Mutations in an antibody Fv designed against a HicB-like antitoxin domain

The surface covered by this antibody Fv lay on a HicB-like antitoxin domain-containing protein. It comprised one face of a helix, the proline-containing loop that follows it, and a second loop with a nearby strand. Most of its side chains were nonpolar, and a few were acidic.

Target sequence: MIRRVTIYSGEDGYWVVECPSLPGCVSQGKTQEEALINIKEAIQGYILALEEDGLPVPQENVETLENLLLVV

Starting design: VH: QVQLVQSGAEVKKPGSSVKVSCKASGYTFNKHGISWVRQAPGQGLEWIGGILPQYDETNYNAKFQGRVTITVDKSTTTAYMELSSLRSEDTAVYFCARGLLDEFTTPMVVWGQGTTVTVSS VL: DIQMTQSPSSLSASVGDRVTITCKASQSISNRLAWYQQKPGKAPKFLIYAAEYLGSGVPDRFSGSGSGTDFTLTISSLQPEDFATYFCQQYYSSPLTFGQGTKLEIK

All structures and binding outcomes described here came from computational prediction, and none was measured experimentally. Numbering is sequential along each chain, and heavy-chain and light-chain residues belong to the antibody.

In the starting model, heavy-chain L100 and L101 rested on the target helix, while heavy-chain R98 formed a salt bridge with target D53 and heavy-chain V109 lay against the same aspartate. Light-chain F46, Y49 and Y53 covered the target loop from L55 to P58, and light-chain N31, R32 and A50 met the other loop at P23 and G24. Each new design was made from the best design so far and compared with it.

1. The light-chain mutation R32Q, in CDR-L1, was favored by the calculation and carried forward. The arginine had lain against target G24, whereas the glutamine settled against P23. A shorter, uncharged side chain may have been easier to accommodate beside this loop, where neither residue offers a negative charge.

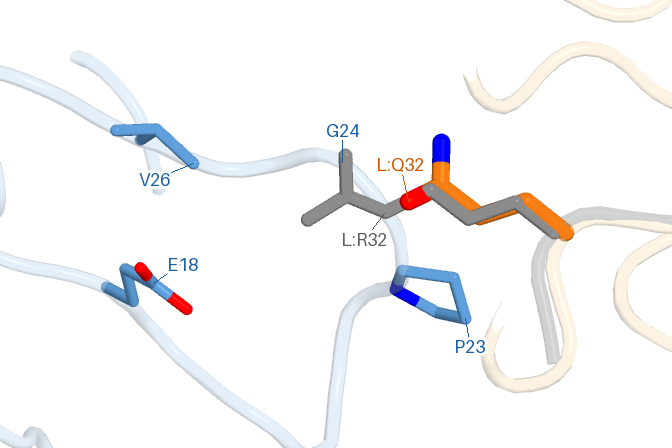
Light-chain R32Q with target E18, P23, G24 and V26, showing the old side chain in gray, the new one in orange and target residues in blue. Only one of the repeated predictions is pictured each time, with dashes for its possible hydrogen bonds; the text follows the consensus of the predictions, so the two can differ.

2. Heavy-chain E103K in CDR-H3 and light-chain S30K in CDR-L1 together improved the modelled interface, and both were retained. Neither original residue had made a consistent contact. Heavy-chain K103 now donated a hydrogen bond to the backbone of target G24, and light-chain K30 formed a salt bridge with target E18. Lysine's reach and positive charge suit both partners, but the benefit could not be divided between the mutations.

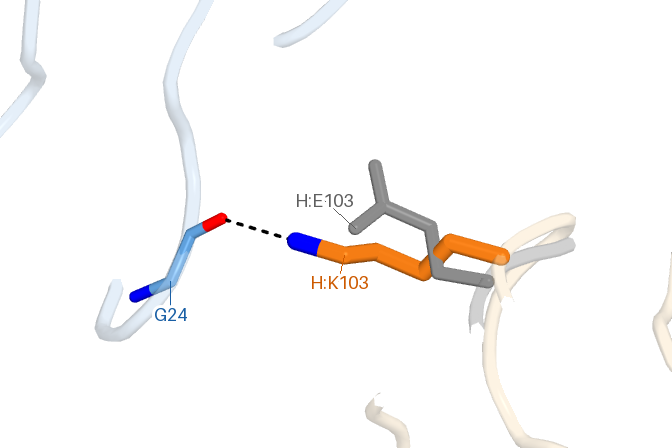
Heavy-chain E103K with target G24.

3. Light-chain A50M, in CDR-L2, was predicted to be strongly deleterious and was discarded. The alanine had sat against target P23; with methionine, the model found no reliable arrangement of the complex. A space that suited a methyl group was probably too tight for the longer side chain.

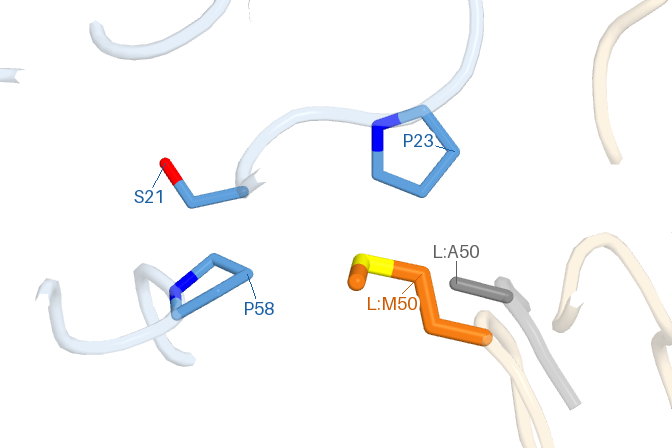
Light-chain A50M with target S21, P23 and P58.

4. With light-chain K30N in CDR-L1 and Y53L in CDR-L2, the modelled interaction became much weaker, and neither was kept. Asparagine gave up the salt bridge to target E18. Leucine reached only target P58, where tyrosine had covered both P56 and P58. A hydrogen bond from light-chain Q32 to the backbone of target G24 also disappeared. Any of these losses could have contributed.

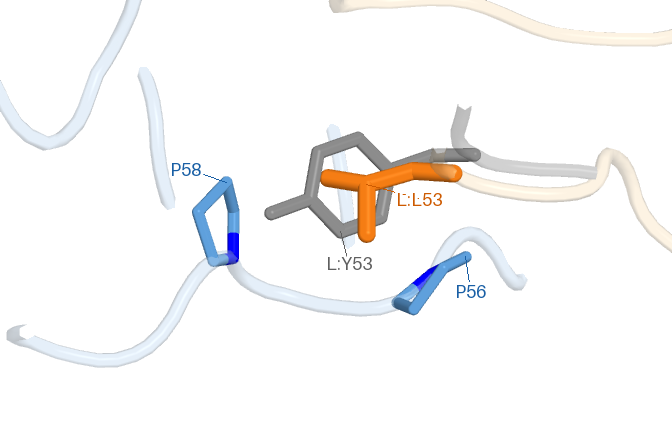
Light-chain Y53L with target P56 and P58.

5. Heavy-chain K103N in CDR-H3, paired with light-chain Y53A in CDR-L2, was heavily disfavored and set aside. The mutations removed the lysine bonded to target G24 and the aromatic ring lying on target P56 and P58, and the antibody could no longer be placed with confidence. Aromatic rings stack well on proline, so losing one was plausibly costly, although this design did not isolate that effect.

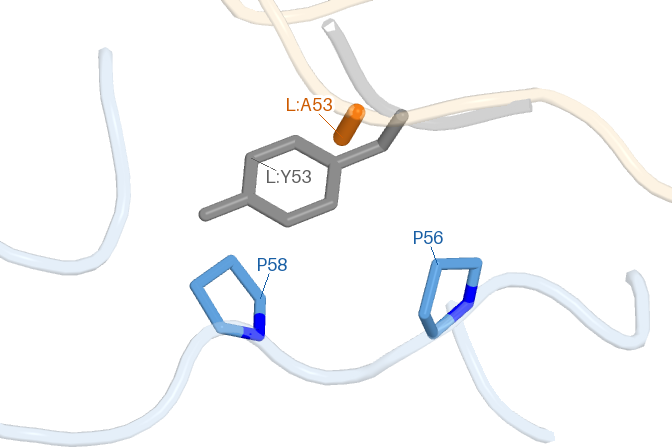
Light-chain Y53A with target P56 and P58.

6. Light-chain Y49V in the framework and Y53V in CDR-L2 made the design far less likely to bind, by the model, so both tyrosines stayed. Y49 had contacted target L50 and L55 and hydrogen-bonded to the backbone of P56, while Y53 covered the loop's prolines. No dependable complex emerged with the valines, which lack tyrosine's reach, flat surface and hydroxyl group.

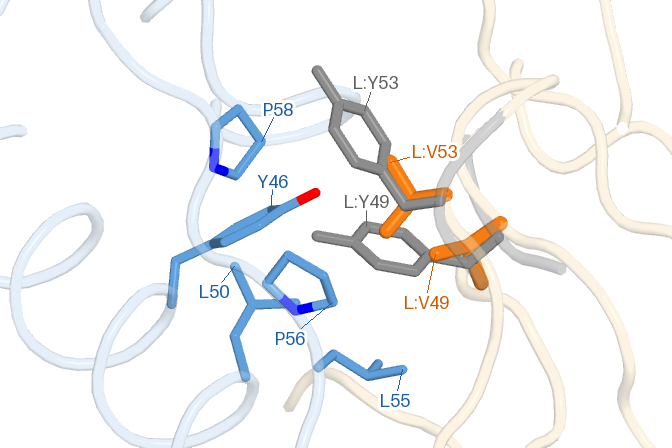
Light-chain Y49V and Y53V with target Y46, L50, L55, P56 and P58.

7. After light-chain G55I, in CDR-L2, the modelled interface deteriorated, and glycine was retained. The glycine had only grazed target L55, whereas isoleucine packed against it, and light-chain Y49 gained packing against target P56. These added contacts did not explain the result. One possibility is that the antibody loop relied on the backbone freedom of glycine.

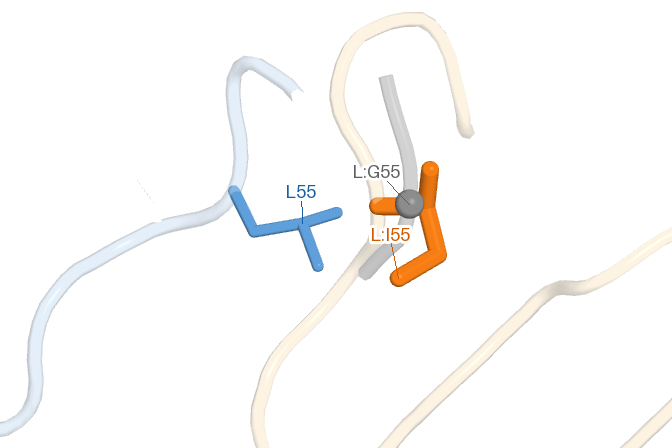
Light-chain G55I with target L55.

8. Heavy-chain L100R, in CDR-H3, was strongly disfavored by the calculation and was dropped. Leucine had rested on A49 and L50 of the target helix, and the arginine design had no well-defined binding geometry. A long, charged side chain was probably a poor match for this nonpolar patch.

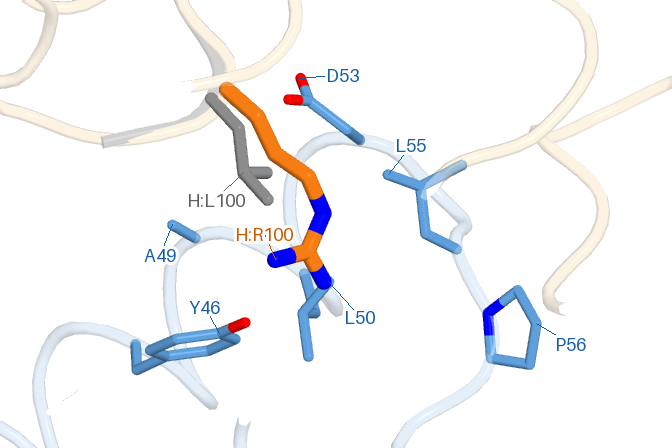
Heavy-chain L100R, overlaid on the earlier design's pose, with target Y46, A49, L50, D53, L55 and P56.

9. Light-chain S56H, in CDR-L2, was predicted to be neutral and was not adopted. Serine and histidine both merely brushed target D53, G54 and L55, suggesting a peripheral position with room for a ring but little for it to engage.

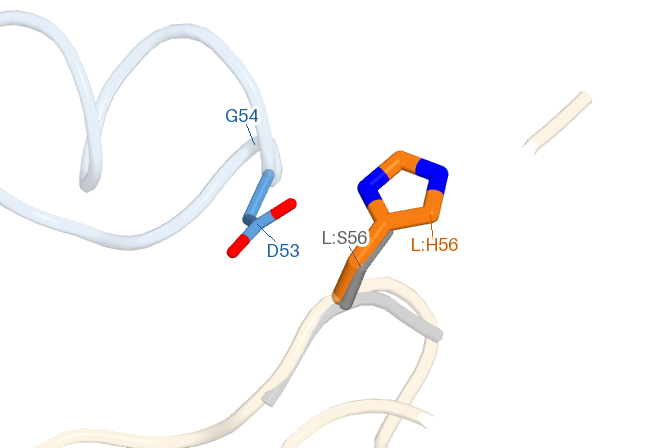
Light-chain S56H with target D53 and G54.

10. Light-chain K30R, in CDR-L1, left the modelled interaction about as strong as before, and lysine stayed. Arginine preserved the salt bridge with target E18, so the positive charge appeared to matter more than the group that carried it.

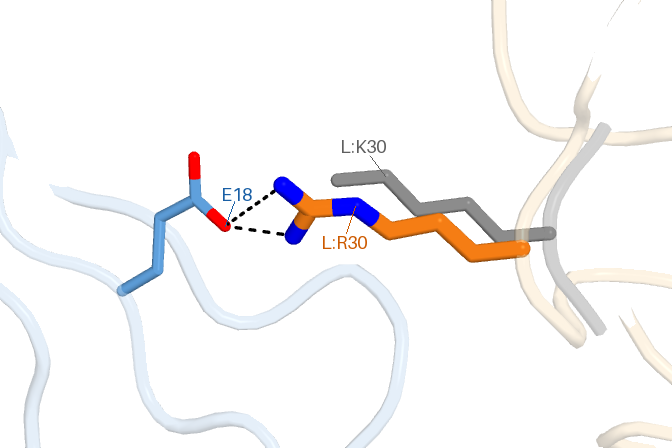
Light-chain K30R with target E18.

11. With heavy-chain L100D, in CDR-H3, the modelled interface deteriorated sharply, and the mutation was rejected. Leucine's packing against target A49 and L50 gave way to a complex that could not be reliably positioned. Since both charges had now fared badly here, the likely common cause was the loss of a hydrophobic side chain.

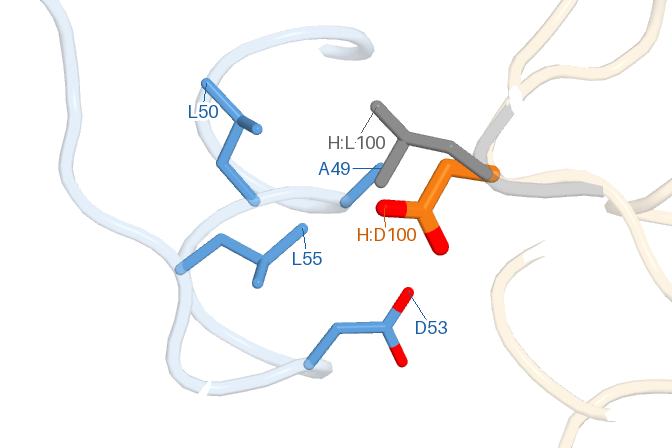
Heavy-chain L100D, overlaid on the earlier design's pose, with target A49, L50, D53 and L55.

12. Light-chain N31K, in CDR-L1, was predicted to be beneficial and became part of the best design so far. Lysine lay against target P23, as asparagine had, while neighboring light-chain Q32 exchanged its backbone hydrogen bond to target G24 for packing against that residue. The contacts offered no clear explanation, though added positive charge may have complemented the acidic target.

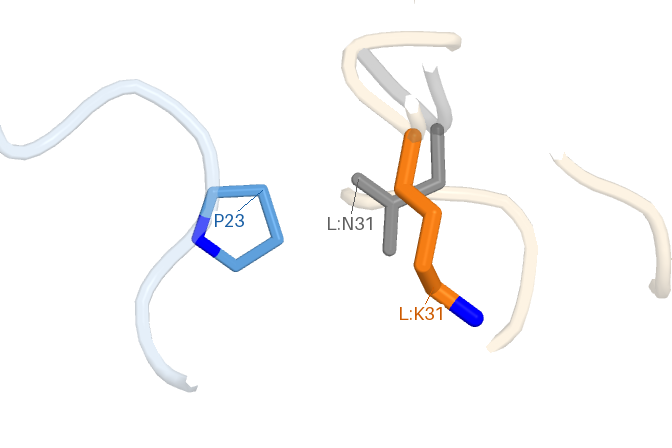
Light-chain N31K with target P23.

13. Light-chain A50V, in CDR-L2, greatly weakened the modelled interaction and was not kept. Valine still touched target P23, but light-chain K31 lost its contact with that proline, and light-chain Q32 returned from packing against target G24 to hydrogen bonding with its backbone. Together with the methionine result, this suggested that even modest extra bulk disturbed the fit around P23.

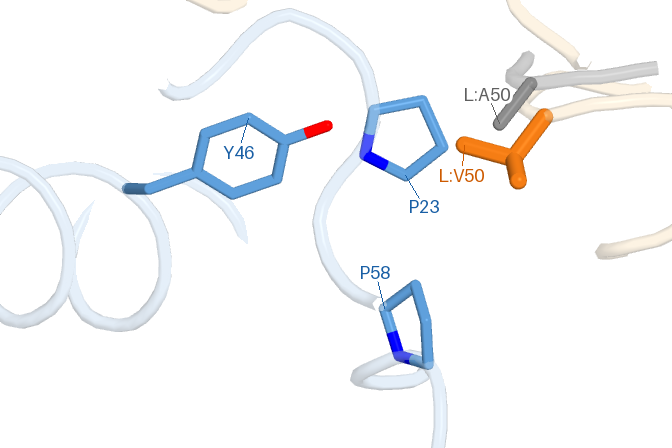
Light-chain A50V with target P23, Y46 and P58.

14. Light-chain S56R, in CDR-L2, was neither favored nor disfavored, and serine remained. Arginine formed a hydrogen bond to the backbone of target D53, where serine had made only glancing contact. At the rim of an interface, such a bond competes with water and may yield little net gain.

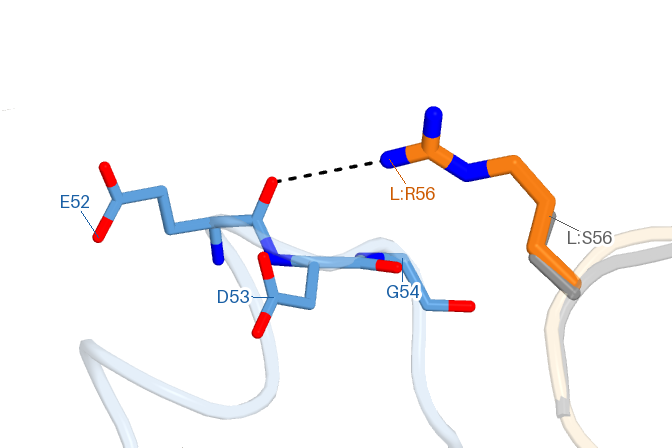
Light-chain S56R with target E52, D53 and G54.

15. Heavy-chain Y55N, in CDR-H2, gave a design about as likely to bind, by the model, as the best design so far, and it was not carried forward. Neither side chain made a persistent contact with the target, consistent with a position outside the interface.

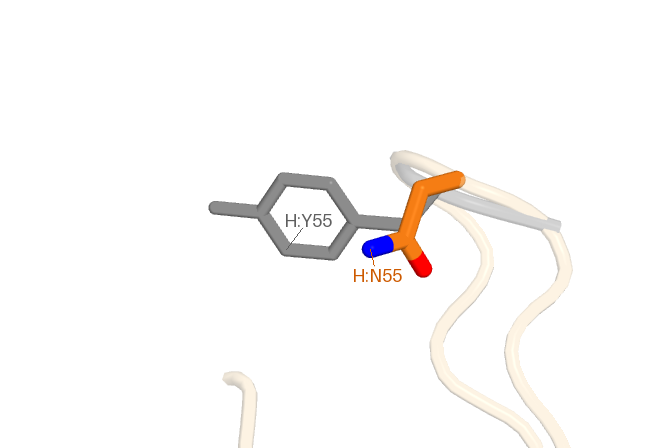
Heavy-chain Y55N, with no target residue near enough to be drawn.

16. Heavy-chain L101N, in CDR-H3, was predicted to be deleterious, and leucine was retained. The leucine had packed against target Y46, whereas asparagine only skimmed Y46 and A49. Heavy-chain K103 also lost its hydrogen bond to target G24. The leucine may therefore have both covered the aromatic ring and helped to position the rest of its loop.

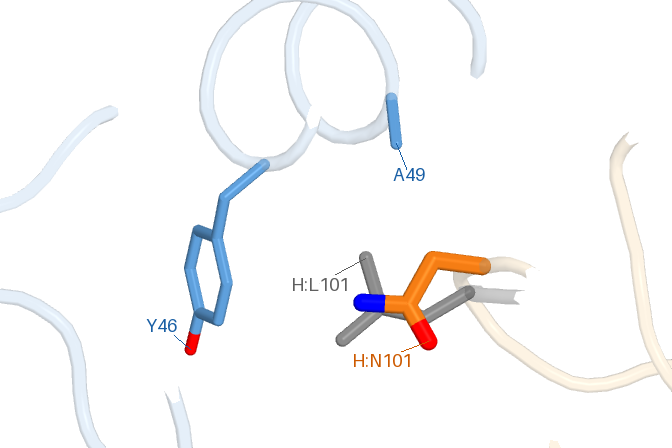
Heavy-chain L101N with target Y46 and A49.

The best design overall was design 12, which carried heavy-chain E103K and light-chain S30K, N31K and R32Q. The calculation favored it by a wide margin over the starting design, although confidence in its predicted interface was only moderate.

Final design: VH: QVQLVQSGAEVKKPGSSVKVSCKASGYTFNKHGISWVRQAPGQGLEWIGGILPQYDETNYNAKFQGRVTITVDKSTTTAYMELSSLRSEDTAVYFCARGLLDKFTTPMVVWGQGTTVTVSS VL: DIQMTQSPSSLSASVGDRVTITCKASQSIKKQLAWYQQKPGKAPKFLIYAAEYLGSGVPDRFSGSGSGTDFTLTISSLQPEDFATYFCQQYYSSPLTFGQGTKLEIK

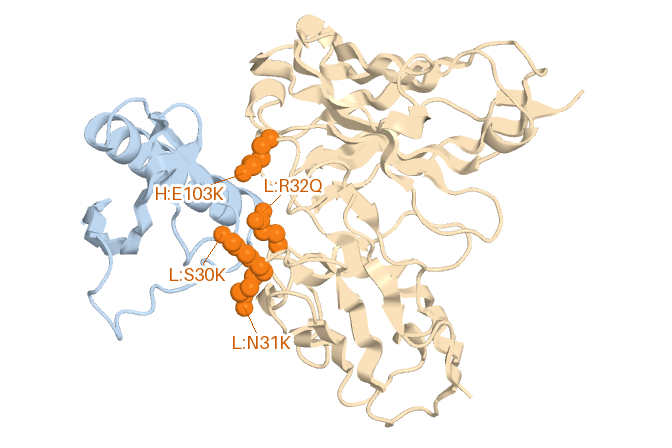
The whole final complex, with the target in pale blue, the antibody in pale orange and the side chains that differ from the start as orange spheres.

For this target, the predictions favored hydrophobic coverage of the helix and the loop after it. Heavy-chain L100 supplied this at target A49 and L50, and heavy-chain L101 at target Y46. Aromatic light-chain F46, Y49 and Y53 covered target L55, P56 and P58, although the tyrosines were changed only in double mutants. Light-chain F46 went untested, as did heavy-chain R98 and V109 at target D53.

Around that core, the predictions favored long polar or cationic side chains: lysine or arginine at light-chain 30 for target E18, lysine and glutamine at light-chain 31 and 32 beside target P23 and G24, and lysine at heavy-chain 103 for the G24 backbone, though its contribution was never isolated. Light-chain 56 and heavy-chain 55 tolerated the mutations tried without gain. The changes to avoid, by the model, were charged or polar replacements for the CDR-H3 leucines, smaller residues in place of the two light-chain tyrosines, and added bulk at light-chain A50 or G55.